Reading the interface of a minibinder against a methyltransferase

The target is 2-polyprenyl-6-hydroxyphenyl methylase/3-demethylubiquinone-9 3-methyltransferase, or possibly one domain of it: MPVDNDVYDNLSWWDDNQPFATLEAFTPPRFDYFHDVLTNRLRLDLTGLRVLDIGCGGGLLAERFAQTGAHITGVDPSGPSLESAAEHAREQGLDIQYQQGFAEELKFPDASFDLVYCCDTLEHVTDTNRAISEAVRVLKPGGYYLYDTINRTFRSRLGMIKMAQDWKPVRFAPKDLHDYKSFIKPAELHALFRAHGLDNKDLVGFASPRPPLELLRAMRSRARGEITYGELGRRFQLEAGKDTSVIYGGYAKKVAR

The starting design is a 63-residue minibinder: MKIKKYEDDGDRYIHIYSDNGTEITIMVMPNGSIIATAASDIDATLEPFTDLDDALEKMLEKI

The predicted pose of the binder on its target:
């Protein structure tokens, strides 16, 4: 069943007390991983590189990349999300190009970008195979694809569906934000990468190091209105590591012809 | 009352769905650690265990 993309149309992305502020708190560890890969492991100078953010939402990750000196283009199906992203980027003095569109049909020439990233997006697309094909098409040969998405495990069902969306005393996400059947196992995603000429180079997980009971108490406090959604997200203290059971990511290289 | 069991990614699960609407999930991890959750419309709890029979006894008290 397709995910309801209209849920993004009703959000003030940069407000600390709305449901997606929890996700905003997950942006720093995600960016830190990608930045470390690009600058320390791959030794790339990001200044002036052309970078595409597929599924950019309110621009949270795009703004962090823009501060590296890269030229960022963001694509998202939600006009209101892009309006929020553009307004915030202007307020911050950041020159980011935002365009409305779908991951499955990108309006860019072949081999237009040095880097493409797709974060928190693949579990929401209608056709994952098509989305990967389009990302690879617009990426230059030898360029890099960076990603994160939600694994399809019972742990992700418990955490991202039951606790986050369904269980009233602890839920903190909109109903129907995620559909468990749309979550993607790493092996499934990496098979699509191989089919489209992407060579996956790393696999990491993003998980909280906090005790589960501490997290449950924080979720209960948020559900009672005692803390904001942004504060809940900061209490998770998400870290990159080896636990890929819920959220995973990595990077892949587009093979030269 | 319905009971479902399965394995996923090395973890073993027991799900108990009571007639009063309480959902119980007992997760047994590969290292032997056990986490049990119980949720209803009005409350959610999470408790660690080291013995599966203890977890079952304690969780079944909630239904």

The site on the target is mostly helical. Helices supply hydrophobic Phe154, Leu158, Met163, Pro212, Leu213 and Leu216, along with positively charged Arg155, Lys162 and Arg220. Loops add Thr153, Trp167, Pro169, Val170 and Ser245.

Nothing here is measured: all structures and effects on binding are computed. Each mutant is made from, and compared with, the best design so far, called the reference. Initially that is the starting design, which has no reliable placement on the target.

What does p.Ser40Asp do in the binder's fourth strand? It scores about level with the reference, which stays. Neither version has a dependable pose, so the added negative charge cannot be tied to any contact.

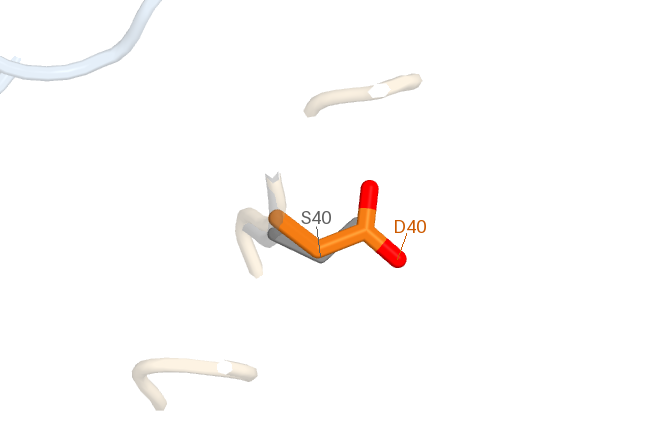
The site of p.Ser40Asp, with the old side chain gray and the new one orange; target residues, otherwise blue, are too distant to appear. The close-ups each come from a single predicted structure, whose polar contacts are dashed; the description keeps to bonds found in a majority of the models.

How does p.Glu23Asp fare in the third strand? It is expected to hurt. Aspartate keeps the charge on a shorter side chain, so reach may matter, although both poses are too uncertain to confirm it.

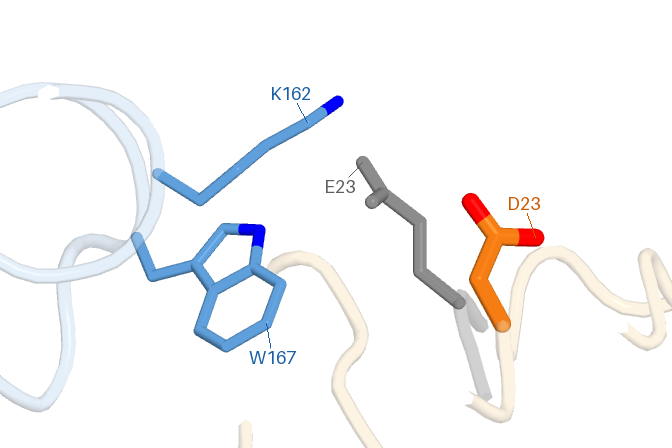
The mutation p.Glu23Asp beside target Lys162 and Trp167.

What about an aromatic ring in the fifth strand, p.Asp43Tyr? Predicted affinity is essentially unchanged, and Asp43 stays. The tyrosine only grazes target Pro169, perhaps burying too little surface to matter.

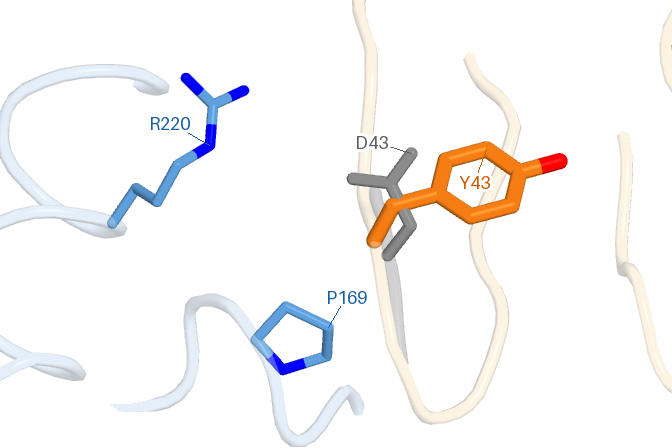
The mutation p.Asp43Tyr with target Pro169 and Arg220.

What follows from p.Tyr6Val in the first strand? The mutant scores below the reference. Valine generally suits strands, so the lost ring is a plausible cause, but neither design is placed firmly enough to tell.

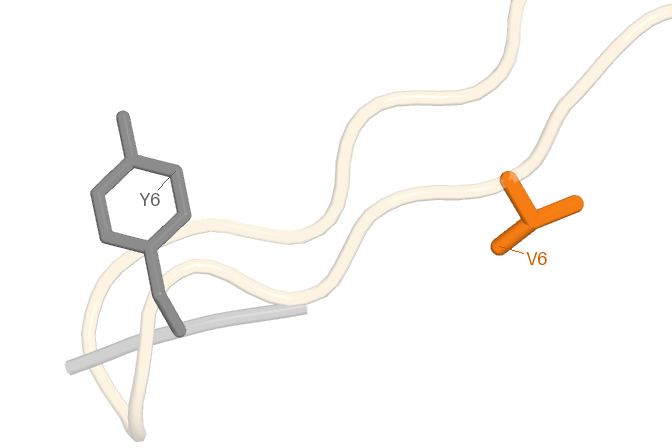
The site of p.Tyr6Val, with the old binder laid onto the new pose and no target residue near enough to draw.

What happens with p.Asp9Asn, in a binder loop? Predicted affinity increases, and this mutant becomes the reference. It has a credible pose, in which Asn9 rests against target Thr153. The amide keeps roughly the size of aspartate without the charge, suggesting that this spot prefers a neutral polar group.

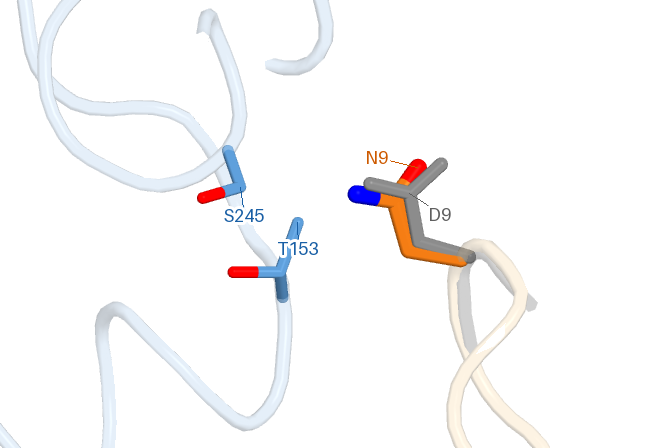
The mutation p.Asp9Asn near target Thr153 and Ser245.

How does p.His15Ser, in the second strand, compare? It scores about the same and is not kept. His15 lies against target Phe154, while the smaller serine scarcely reaches it, so that particular contact seems to contribute little.

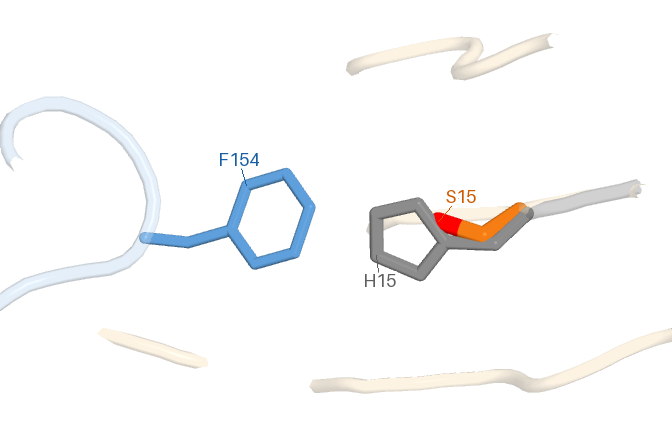
The mutation p.His15Ser next to target Phe154.

What comes of p.Thr37Ile/p.Ala44Val, in the fourth and fifth strands? The pair is expected to enhance affinity greatly, and both mutations join Asn9 in the reference. Thr37 meets target Trp167, whereas Ile37 also reaches Leu158 and Met163. Val44 keeps alanine's contacts with target Pro169 and Val170 and its backbone hydrogen bond to Arg220, while adding Trp167.

Both new side chains are hydrophobic and branched at the beta carbon, a shape that suits strands. They probably cover the nonpolar patch around Trp167 more completely, although the gain cannot be assigned to either alone.

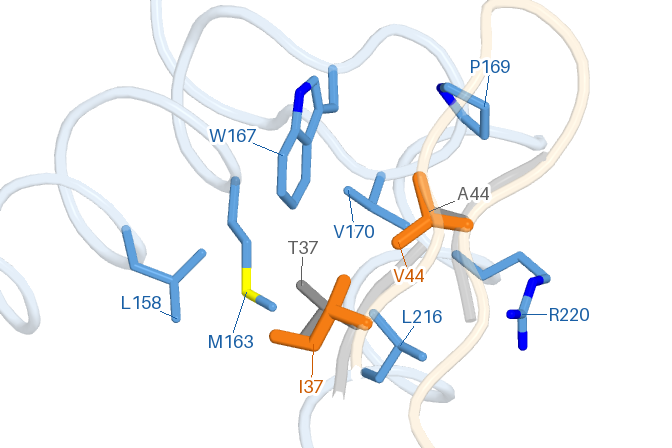
The pair p.Thr37Ile/p.Ala44Val among target Leu158, Met163, Trp167, Pro169, Val170, Leu216 and Arg220.

Where does p.Tyr13Glu/p.Ala39Gly land? It scores far below the reference. Tyr13, in the second strand, sits against target Phe154, and Ala39, in the fourth, against Trp167; the mutant has no trustworthy pose. A charge beside a hydrophobic ring could be responsible, as could a glycine that removes packing and loosens the strand.

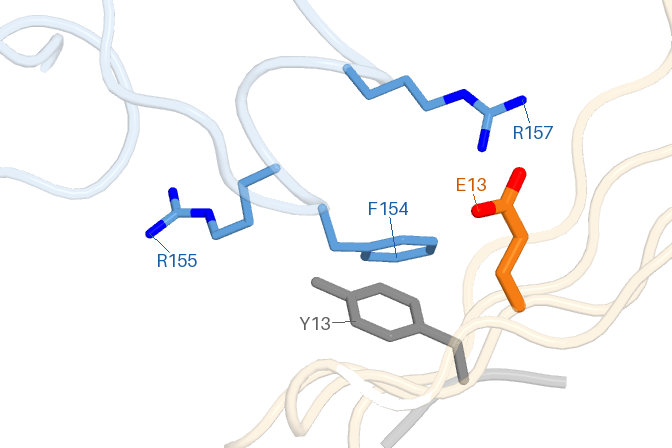
The p.Tyr13Glu mutation with target Phe154, Arg155 and Arg157.

What if the loop takes a long, positive side chain, through p.Asn9Arg? Predicted affinity decreases. Arg9 exchanges the contact with target Thr153 for a hydrogen bond to Thr244 and packing against Ser245. Elsewhere, binder His15 shifts from target Phe154 to Lys162, while binder Met29 and Ile35 lose Arg155 and Pro212, respectively. Those losses may outweigh the new bond.

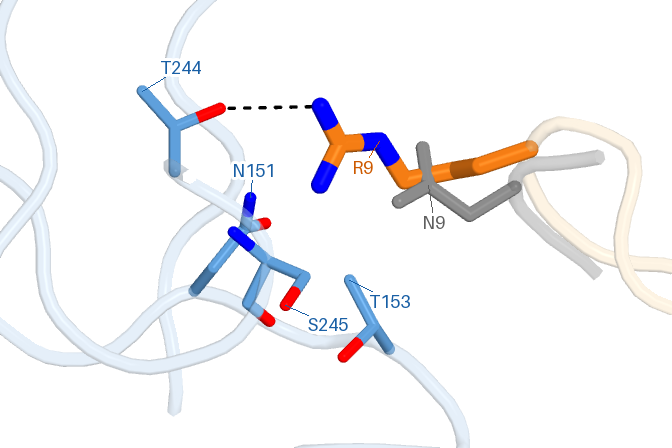
The mutation p.Asn9Arg with target Asn151, Thr153, Thr244 and Ser245.

What is the effect of p.Asp11Gln in the second strand? Predicted affinity holds roughly steady, and Asp11 stays. Its salt bridge to target Arg155 gives way to a glancing touch, and binder Asn9, Met29 and Ile37 lose their respective contacts with Thr153, Arg155 and Leu158. In possible compensation, target Lys162 gains packing from binder His15 and a hydrogen bond from Tyr17.

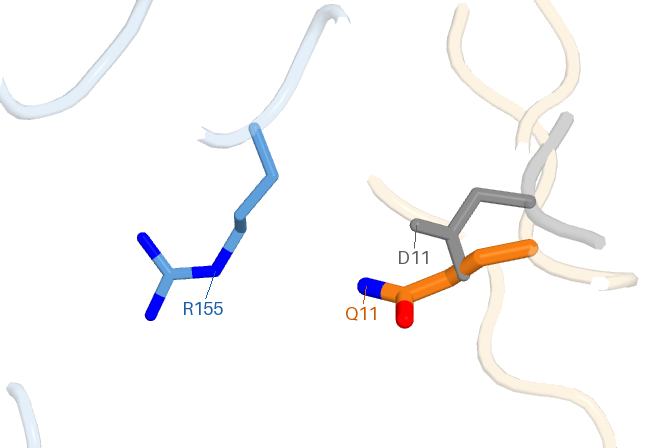
The mutation p.Asp11Gln beside target Arg155.

How does the binder respond to p.Met27Ser/p.Ala39Gly? The mutant is far inferior by the score. In the reference, third-strand Met27 only brushes target Arg155, and Ala39 meets Trp167; afterwards, no reliable pose remains. Both mutants containing Gly39 fall steeply, which casts suspicion on the glycine, though neither isolates it.

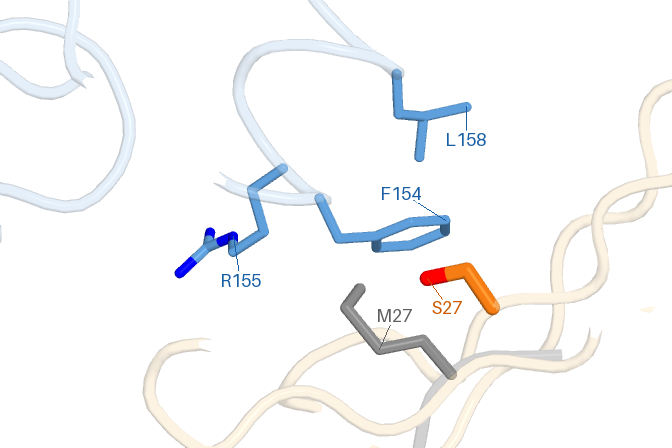
The p.Met27Ser mutation with target Phe154, Arg155 and Leu158.

What does p.Tyr13Met/p.Thr45Val bring? It is expected to reduce affinity. Met13 retains tyrosine's partner, target Phe154, and adds Arg155 and Leu158, while position 45 in the fifth strand only skims Leu216 either way. However, binder Asn9, Thr25 and Met29 part from target Thr153, Phe154 and Arg155, respectively. A flexible chain may support this region less well than a ring, but Val45 could also contribute.

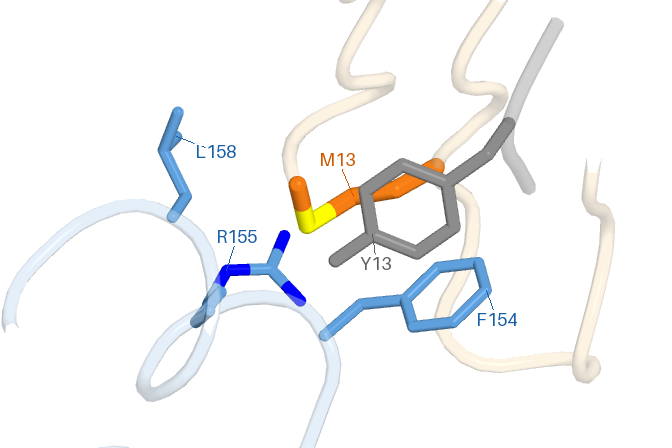
The p.Tyr13Met mutation with target Phe154, Arg155 and Leu158.

What about a ring in the loop, p.Asn9His? It scores below the reference. His9 lies against target Phe154 instead of Thr153. Binder Glu7 gains a salt bridge to target Arg157, and binder His15 and Tyr17 engage Lys162. Yet binder Tyr6 loses Phe154, and Asp8 loses both its Thr153 contact and its hydrogen bond to the Phe154 backbone. As with arginine, a larger residue seems to disturb a more valuable arrangement than it creates.

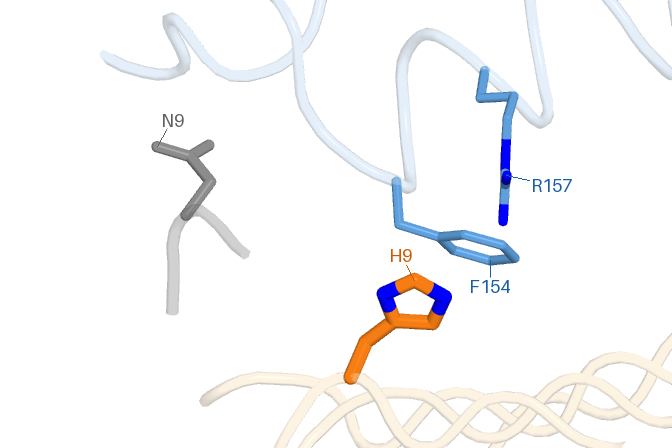
The mutation p.Asn9His near target Phe154 and Arg157, with the old binder laid onto the new pose.

How does p.Tyr13Met/p.Glu23Ile turn out? Predicted affinity decreases sharply. In the reference, Tyr13 meets target Phe154, while Glu23 forms a salt bridge with Lys162 and leans on Trp167. The mutant cannot be placed with confidence. Isoleucine cannot pair with lysine, which might explain why this falls further than the other Met13 mutant, although Ile23 is not tested alone.

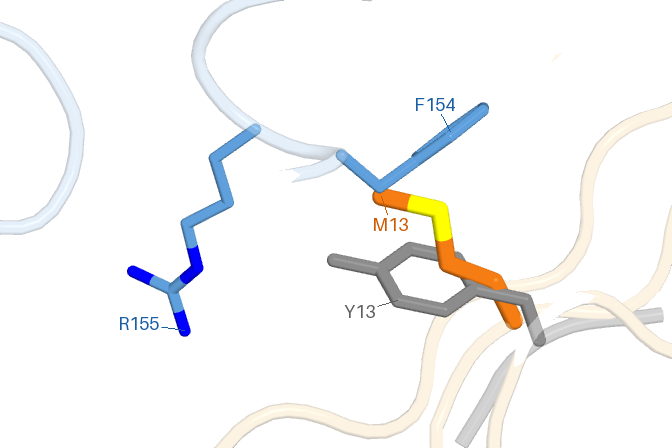
The p.Tyr13Met mutation near target Phe154 and Arg155, with the mutant laid onto the earlier design's pose.

What does removing a hydroxyl do, in p.Tyr6Phe? It is expected to help, and the mutant becomes the reference. Either ring sits against target Phe154, though binder His15 and Thr25 now lose that residue and Ile37 loses Leu158. The contacts alone do not explain the gain. A preference for a nonpolar aromatic ring would fit both this result and the decline with valine.

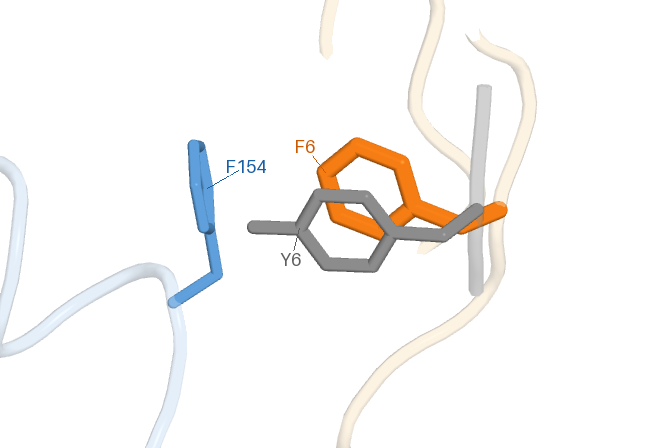
The mutation p.Tyr6Phe beside target Phe154.

The best design overall carries p.Tyr6Phe/p.Asp9Asn/p.Thr37Ile/p.Ala44Val, scores far above the start and has a confidently predicted interface: MKIKKFEDNGDRYIHIYSDNGTEITIMVMPNGSIIAIAASDIDVTLEPFTDLDDALEKMLEKI

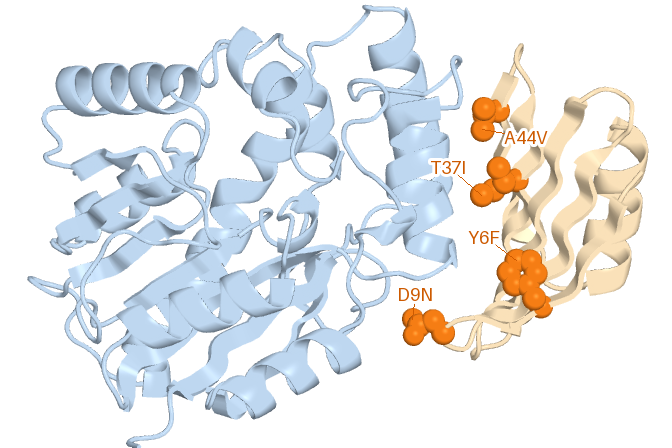
The whole final complex, with the target pale blue, the binder pale orange and side chains that differ from the start as orange spheres.

Against this target, the predictions favor covering two hydrophobic patches. Around target Phe154, they favor aromatic rings: phenylalanine at binder position 6 and, judging from paired mutations, tyrosine at 13. Around target Trp167, they favor branched Ile37 and Val44 together, with Ala39 alongside. Binder Ile35 and Leu46 extend the nonpolar surface to target Pro212, though neither is varied.

Among the polar positions, the predictions favor compact, neutral Asn9 against target Thr153, and Glu23, long enough to reach target Lys162. Binder Asp11 and Asp43 form salt bridges with target Arg155 and Arg220, but each tolerates the one replacement tried, Asp43 before the pose is settled.

The predictions argue against charge or bulk at binder position 9, valine at 6 and a shorter acid at 23. With less certainty, because the mutations come in pairs, they also argue against glycine at 39, isoleucine at 23 and losing the ring at 13.